The target is a fibronectin type III domain-containing protein from Chitinophagaceae bacterium OAS944, possibly just one domain of it.

Target sequence: MSRIVFPFKNSRDAEVAKAANRIISNVKGNSFFPDTSLVQELEKRTSKFQVSMNNAADGSRTLIAVRKEDRRSLIDIMVQLGFYVMQVSNGDRVKMLSSGFDLAKENGGARLLATIQSMVVTNGNPGEANILVNSVKGARAYVHQYSADPPSETTVWVSETTAHRKHTITGLKPLVTYWFRVIAIGLNGQSVISEVISRVIL

Starting binder, a 71-residue minibinder: MSELLIEIDKEGNIMLIIKEDDEEDEIYLFRIDGEFFYSRTGGKIKKITEKEFEELKKEMIKIAIEFLNED

In silico complex, binder last:
Amino acid sequence: MSRIVFPFKNSRDAEVAKAANRIISNVKGNSFFPDTSLVQELEKRTSKFQVSMNNAADGSRTLIAVRKEDRRSLIDIMVQLGFYVMQVSNGDRVKMLSSGFDLAKENGGARLLATIQSMVVTNGNPGEANILVNSVKGARAYVHQYSADPPSETTVWVSETTAHRKHTITGLKPLVTYWFRVIAIGLNGQSVISEVISRVIL
Amino acid sequence: MSELLIEIDKEGNIMLIIKEDDEEDEIYLFRIDGEFFYSRTGGKIKKITEKEFEELKKEMIKIAIEFLNED
């Protein structure tokens, strides 16, 4: 999974201009990025910033203020272009590399969806099941599933999606055995499924 | 050390990561089974409408710009 990095917060003016020119040269005429409206605007703002950098070199307060505003305007369009590049690239590393944007080092460890290591199902009020799973690093949501049928390839799972690793399922029939599992959902279609736990609902 | 990262996946889920020193602030917009969600580091995940999802996408761009242009 590749990510665009924007290192500009404390970058020198020359470094910002260099990055902008690199991005222009890579995106302009690049068939991966057919909409040219943002890169054309980037060209205009880069040229303006280069002029204002030169004009401010010897310390006029007014010219320094103009340079600072042009830098701000340039960074604004680079962020907008970065979002466009990411949307069009849709996770394709080759397309992102072709843009000239800096990419984060590929480090999947913090981004990979961890496994579900523990799951507990307890009885709540009559007809209730309380489900708790460990916090799953990388999870964005949890799909809590139950069935009155033992697990098989034909089992139809009833799903309740939640943002939380804790969830209470209600409306179950008392004295009926249910099977429960949890699916943790991560980025990029990643998912992990817990072991199945059975419990007689009280 | 300060940096900003943007991640967009094939389903159109969007993450903005703001790193300052040893801390990260993550803003995440995502979809599950046709429903839309928002989360931020330290907060609860919120179910949101499709309209809110699109508005928050624009807000994420604004947050990124503001972060990169602050002192």

The site spans the target's N-terminal strand (Ile4 to Phe6), the neighboring Arg3 and Lys9, a helix face from Arg71 to Gln87, and a patch around Arg140, Thr161 and Leu187. All structures here are computed, and every effect comes from a model's assessment of the interface, with nothing measured. Each mutant is compared with the baseline, the best binder so far.

## Mutant 1

Q: Binder Ile65 lies against target Asp76 and Val79, while binder Phe67 contacts target Lys9 through both packing and a backbone hydrogen bond. What does I65P/F67I do?

A: It is predicted to diminish binding, and no reliable pose emerges. Proline may disrupt the binder's helix, though the two mutations cannot be separated.

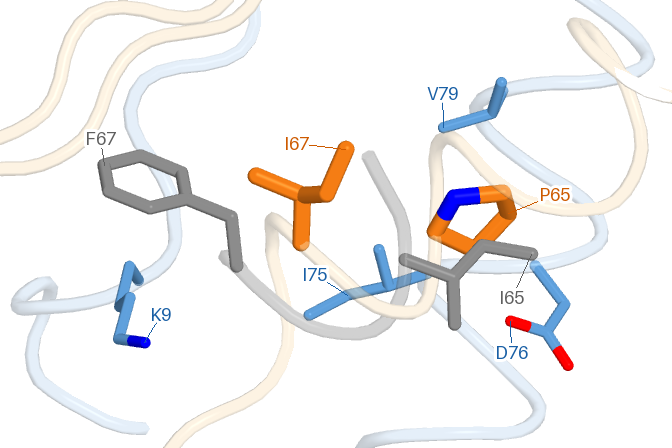
I65P/F67I beside target Lys9, Ile75, Asp76 and Val79, with old side chains gray, new ones orange and target residues blue. Each close-up shows one of several predicted models, with close polar atoms joined by dashes; some don't hold up in repeat predictions, and the text doesn't count them.

## Mutant 2

Q: Binder Leu4 pairs its backbone with target Phe6, and binder Leu5 rests on target Arg3 and Val5. Binder Phe30 meets target Arg140, and binder Ala64 grazes target Val79 and Phe83. How does L4F/L5Q/F30I/A64Q fare?

A: This set is expected to hurt. The model cannot place the binder with confidence, so contacts offer no explanation. Disturbed packing along the paired strands is one possibility.

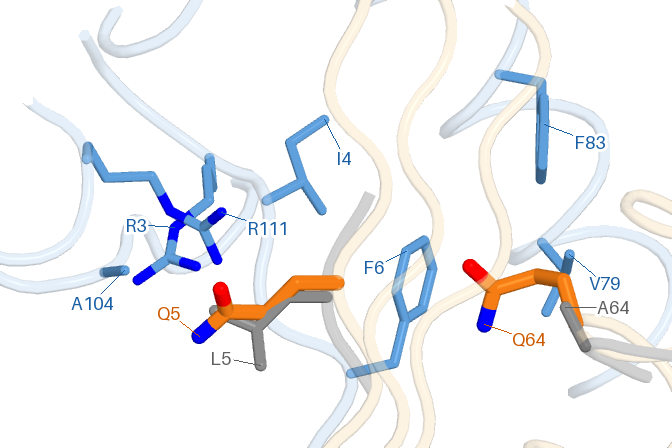
L5Q/A64Q, overlaid on the baseline pose, near target Arg3, Phe6, Val79 and Phe83.

## Mutant 3

Q: Binder Glu11 only brushes target Gly189, and binder Ile65 sits on target Asp76 and Val79. What follows from E11K/I65Q?

A: The mutant is predicted to bind much more tightly and becomes the baseline. Binder Gln65 keeps the packing and adds a hydrogen bond to the backbone of target Asp76, while binder Lys11 finds no lasting partner. Elsewhere, binder Asp33 gains a hydrogen bond to target Thr161. Glutamine plausibly suits this partly polar helix surface, but neither mutation is tested alone.

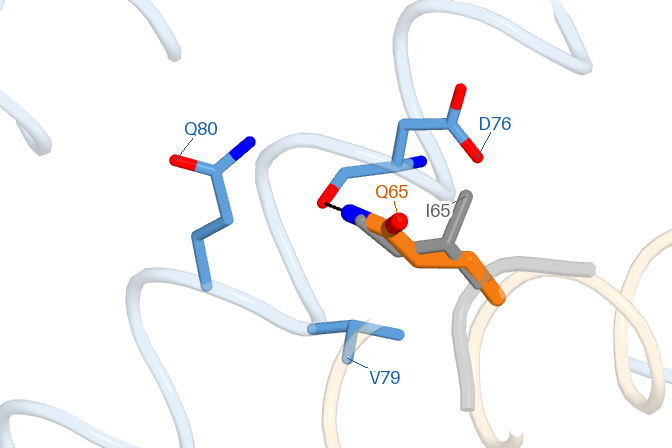
I65Q with target Asp76, Val79 and Gln80.

## Mutant 4

Q: Binder Ile6 pairs with target Ile4 and nestles against target Phe6 and Phe83. Binder Tyr28 covers target Arg140 and Leu187, while binder Lys57 and Ala64 skim target Gln87 and Val79, respectively. What about I6F/Y28H/K57Y/A64M?

A: It is expected to reduce affinity sharply, and the pose becomes uncertain. Larger side chains at binder positions 6 and 64 might crowd the hydrophobic center, but any of the mutations could be responsible.

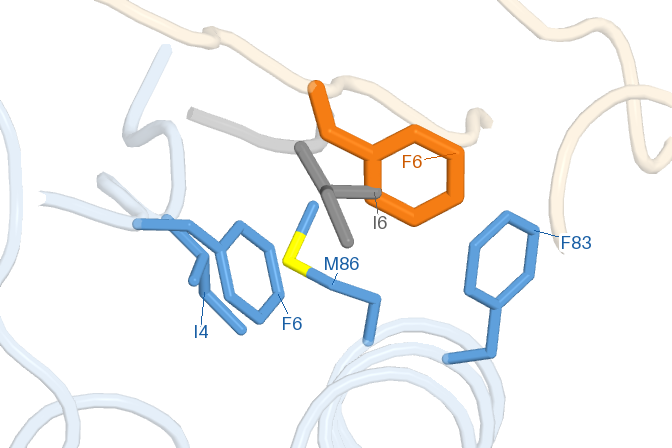
I6F among target Ile4, Phe6, Phe83 and Met86.

## Mutant 5

Q: Binder Tyr28 leans on target Arg140 and Leu187, and binder Phe67 on target Lys9. What happens with Y28N/F67D?

A: The pair is expected to hurt badly. Binder Asp67 forms a salt bridge with target Lys9, but binder Asn28 hardly reaches target Arg140, and binder Phe30 loses that contact too. New charge pairing apparently fails to make up for the lost aromatic packing.

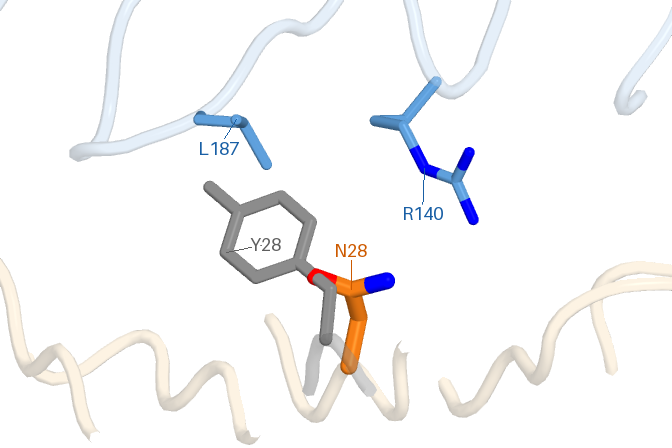
Y28N next to target Arg140 and Leu187.

## Mutant 6

Q: Binder Ser2 touches target Lys9, and binder Glu7 touches target Met1 and Arg3. Binder Phe37 lies along target Thr161 to Ala163, with binder Ile45 against target Arg140 and Ala163. What is the effect of S2N/E7N/F37Y/I45T?

A: These mutations are predicted to boost binding, and all are carried forward. Binder Asn7 and Thr45 form hydrogen bonds to the backbones of target Ser2 and Arg140, respectively. Binder Asn2 stays on target Lys9, and binder Tyr37 on target Ala163. Small polar side chains may suit the exposed backbone, although the credit belongs to the set.

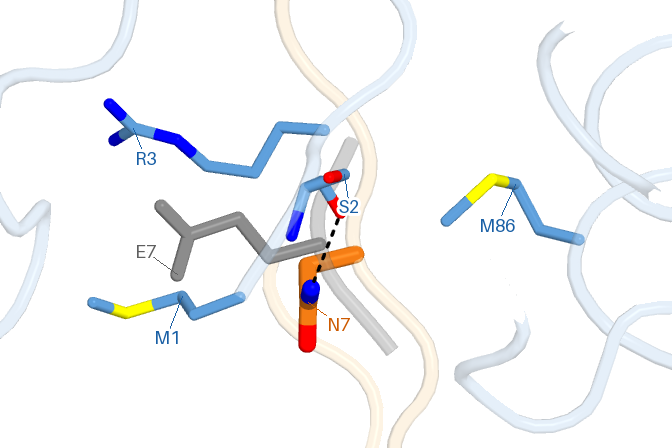
E7N alongside target Met1, Ser2, Arg3 and Met86.

## Mutant 7

Q: Binder Leu4 pairs with target Phe6, and binder Met60 grazes target Phe83. Binder Tyr37 and Thr45 both contact target Ala163, with Thr45 also bonding to target Arg140. How does L4M/Y37F/T45D/M60I compare?

A: Much weaker binding is predicted. Binder Met4 preserves the strand pairing, binder Phe37 spreads over target Thr161 to Ala163, and binder Ile60 settles on target Phe83. Binder Asp45, however, loses the hydrogen bond and most of the packing, making it a plausible but unproven cause.

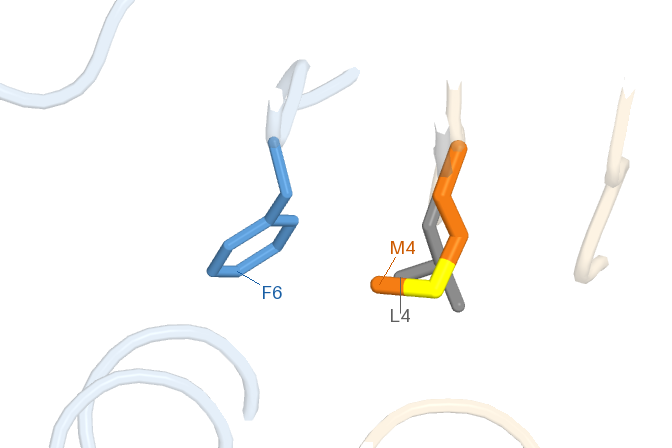
L4M against target Phe6.

## Mutant 8

Q: Binder Asn2 meets target Lys9, and binder Ile17 meets target Arg3. Binder Phe30 packs against target Arg140, to which binder Ser39 makes a hydrogen bond. What does N2D/I17F/F30W/S39D bring?

A: A large reduction in affinity is expected. Binder Asp2 remains on target Lys9, binder Phe17 trades target Arg3 for Arg111, and binder Trp30 bonds to the backbone of target Arg140. Binder Asp39 has no stable contact, despite a charge that could complement arginine. The bulkier rings may displace useful interactions.

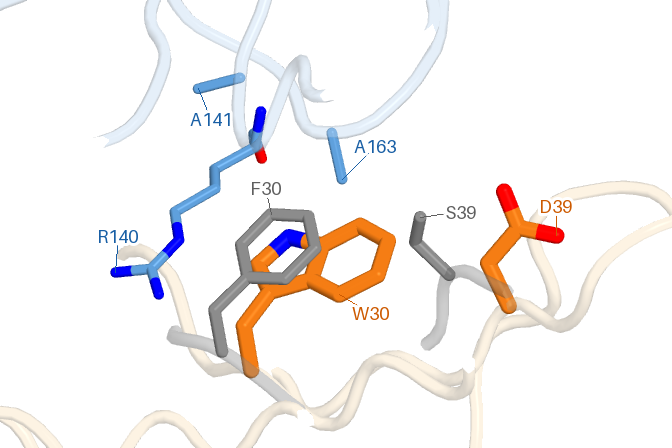
F30W/S39D near target Arg140, Ala141 and Ala163.

## Mutant 9

Q: Binder Leu5 contacts target Arg3 and Val5, and binder Ile8 contacts target Met86 and Gln87. Binder Glu26 forms salt bridges with target Arg111 and Arg140, while binder Ile32 rests on target Thr161 and Ile185. Where does L5I/I8V/E26M/I32S lead?

A: It is predicted to diminish binding greatly. The pose shifts, and although binder Ile5 and Val8 keep their partners, binder Met26 cannot form the salt bridges and binder Ser32 moves to target Thr162. Binder Met15 and Tyr28 both leave target Leu187. Losing charge pairing and hydrophobic contact together probably loosens this side of the interface.

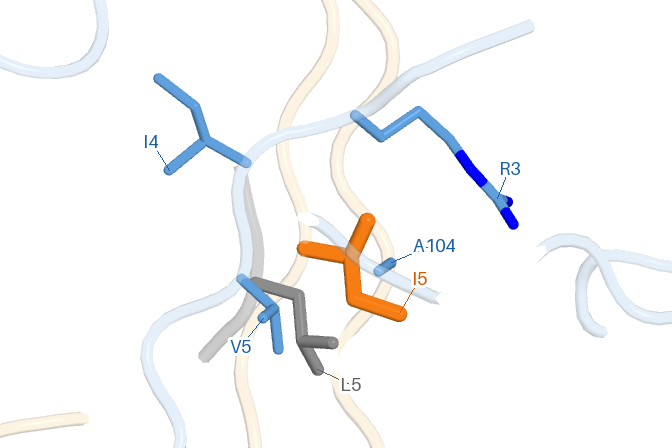
L5I with target Arg3, Ile4, Val5 and Ala104.

## Mutant 10

Q: Binder Lys10, in a loop, lies against target Asn90. Does K10R matter?

A: Predicted binding is essentially unchanged, so the baseline stays. Binder Arg10 makes a hydrogen bond to the backbone of target Asn90 and touches target Gly91. Such a bond at the rim may gain little over bonding to water.

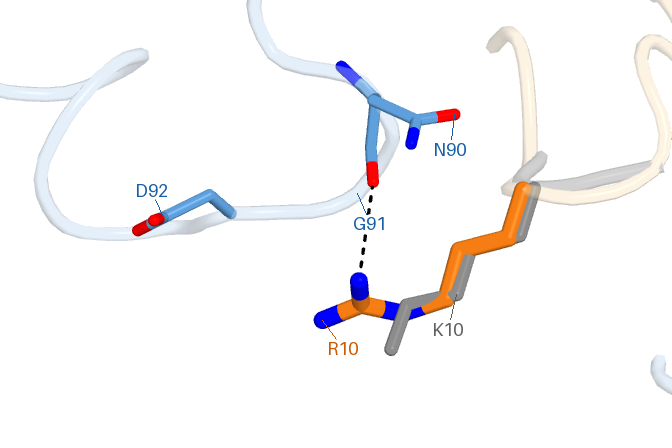
K10R beside target Asn90, Gly91 and Asp92.

## Mutant 11

Q: Binder Tyr37 contacts target Ala163, and binder Glu70 holds target Lys9 by a salt bridge and a backbone hydrogen bond. What comes of Y37L/E70D?

A: The mutant is predicted to bind more weakly. Binder Leu37 shifts to target Ala141, and binder Asp70 retains the salt bridge without the backbone bond. Leucine may cover this patch less well than a ring does, though either mutation could contribute.

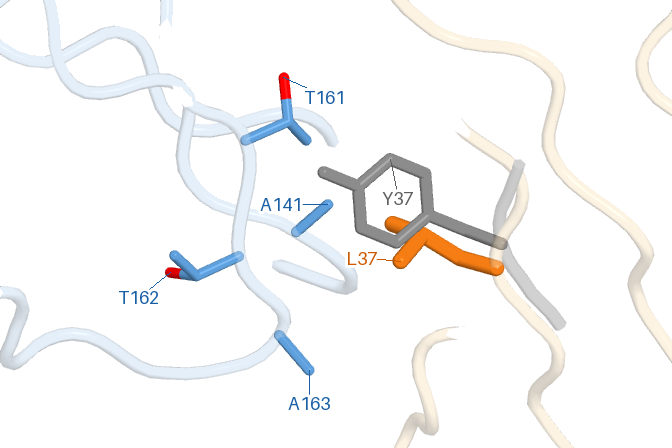
Y37L near target Ala141 and Thr161 to Ala163.

## Mutant 12

Q: Binder Asn2 rests on target Lys9. What does N2D do by itself?

A: It is expected to make little difference and is not kept. Binder Asp2 touches the same lysine without forming a salt bridge. This suggests that the loss in mutant 8 stems mainly from its other mutations.

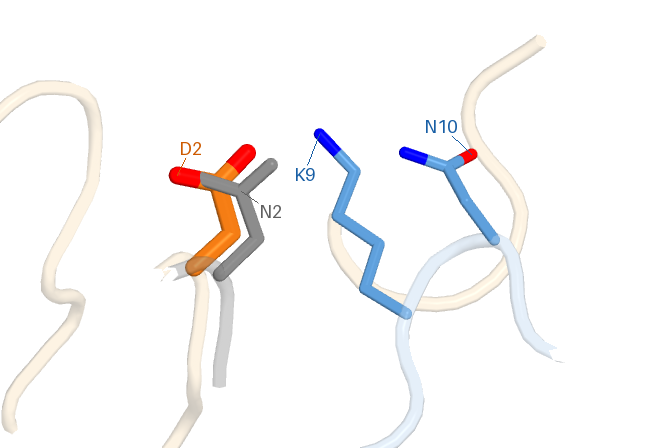
N2D next to target Lys9 and Asn10.

## Mutant 13

Q: Binder Asp33 makes a hydrogen bond to target Thr161, and binder Tyr37 sits on target Ala163. How does D33Y/Y37T turn out?

A: It is expected to reduce affinity. Binder Tyr33 swaps its hydrogen bond for packing on target Ile183, and binder Thr37 touches target Thr161. The hydrogen bond from binder Thr45 moves from target Arg140 to Ala163. The rearranged patch seems to fit less well, perhaps partly for want of the ring at binder position 37.

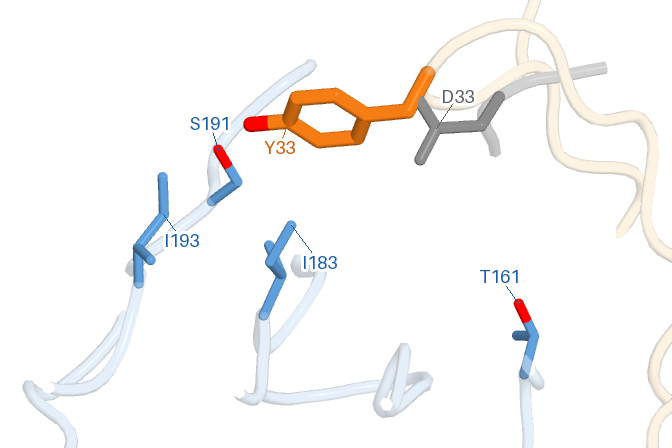
D33Y among target Thr161, Ile183, Ser191 and Ile193.

## Mutant 14

Q: Binder Met15 packs against target Leu187. What is the result of M15Q?

A: This single mutation is expected to enhance affinity, and it joins the baseline. Binder Gln15 gives up the leucine contact for a hydrogen bond to target Arg3, and binder Leu5 gains contact with target Ala104. A neutral amide of about methionine's length is likely a good match for the arginine's hydrogen-bond donors.

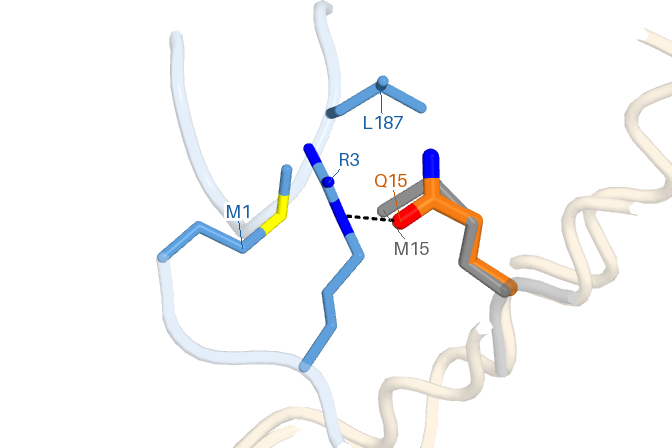
M15Q with target Met1, Arg3 and Leu187.

## Mutant 15

Q: Binder Glu24 has no persistent contact with the target. What might E24N do?

A: It is expected to hurt. Binder Asn24 has no steady partner either, and the contacts do not explain the result. Weaker long-range attraction to the target's arginines is one guess.

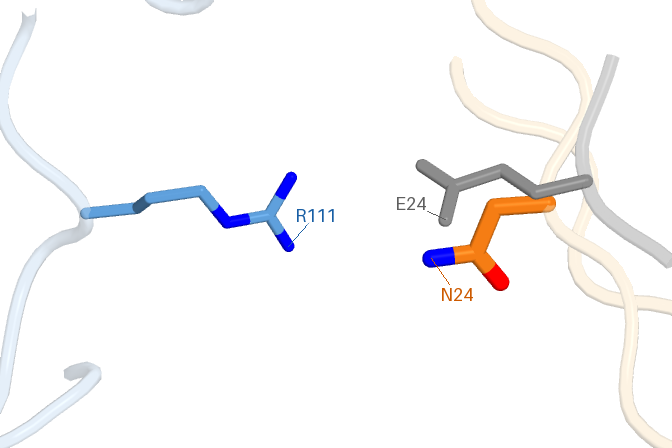
E24N in the vicinity of target Arg111.

## Mutant 16

Q: Binder Glu70 forms a salt bridge with target Lys9. How does E70S fare?

A: Predicted affinity holds about level, and the baseline is retained. Binder Ser70 makes hydrogen bonds to target Lys9 through both backbone and side chain, which apparently substitute for the salt bridge. Since aspartate also keeps polar contact there, suspicion in mutant 11 leans toward Y37L.

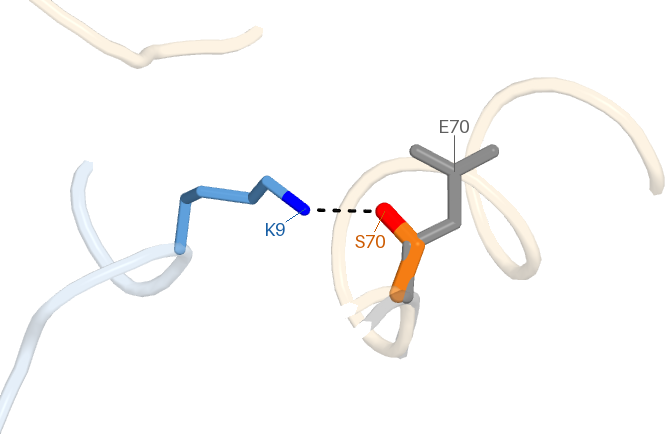
E70S beside target Lys9.

## Mutant 17

Q: Binder Ile6 pairs with target Ile4 and packs among target Ile4, Phe6 and Phe83, while binder Gln15 bonds to target Arg3. What does I6M/Q15R do?

A: The mutant is predicted to bind far more weakly. Binder Met6 keeps the backbone pairing but exchanges packing on target Ile4 for Met86. Binder Arg15 reaches target Leu187, yet puts a positive charge close to target Arg3. Repulsion in place of a hydrogen bond is a likely cause, though I6M may contribute.

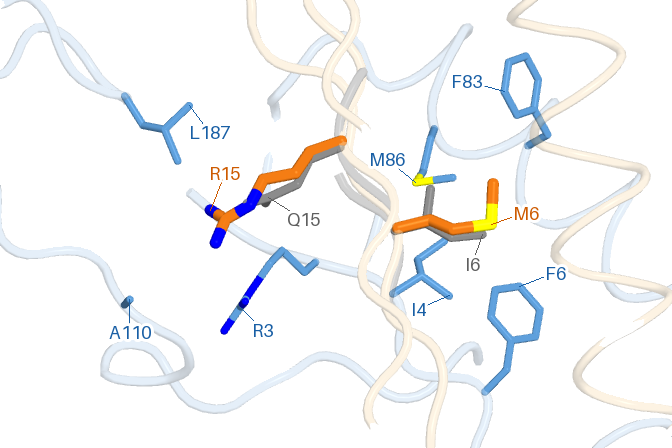
I6M/Q15R among target Arg3, Ile4, Phe6, Phe83, Met86 and Leu187.

## What this target wants

The best design overall is mutant 14, which carries S2N/E7N/E11K/M15Q/F37Y/I45T/I65Q. Its modelled interface is confident, and it is predicted to bind much more tightly than the starting binder.

Final sequence: MNELLINIDKKGNIQLIIKEDDEEDEIYLFRIDGEFYYSRTGGKTKKITEKEFEELKKEMIKIAQEFLNED

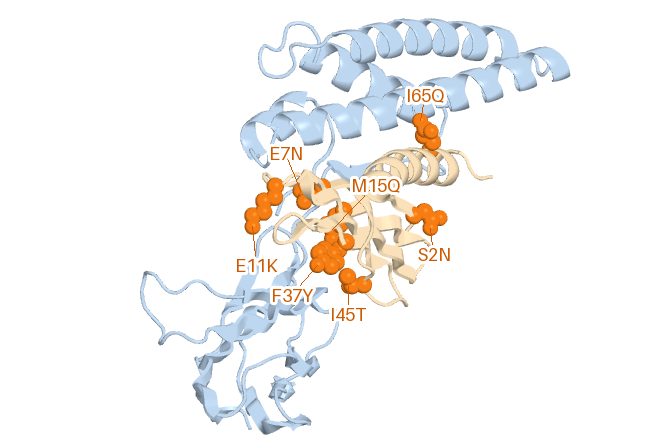
The final complex, with the target pale blue, the binder pale orange and side chains that differ from the start as orange spheres.

The predictions favor a hydrophobic center in which binder Leu4 and Ile6 pair their backbones with target Phe6 and Ile4. Binder Ile8, Ile61 and Leu68 extend that packing over target Met86, Phe83 and Ile75, respectively.

Around the center, they favor well-placed polar groups. The clearest case is binder Gln15, a neutral partner for target Arg3. Binder Gln65 and Asn69 bond to target Asp76, while binder Glu26 and Ser39 engage target Arg140. Aromatic rings at binder positions 28, 37 and 67 appear worth keeping, as do Asn7 and Thr45, though that evidence comes from combined mutations. Binder positions 2, 10 and 70 tolerate the polar alternatives tried.

The predictions argue against removing the charge of binder Glu24. Less certainly, they disfavor a positive charge facing target Arg3, proline in the binder's helix, replacements for binder Ile6, and aspartate at binder positions 39 or 45.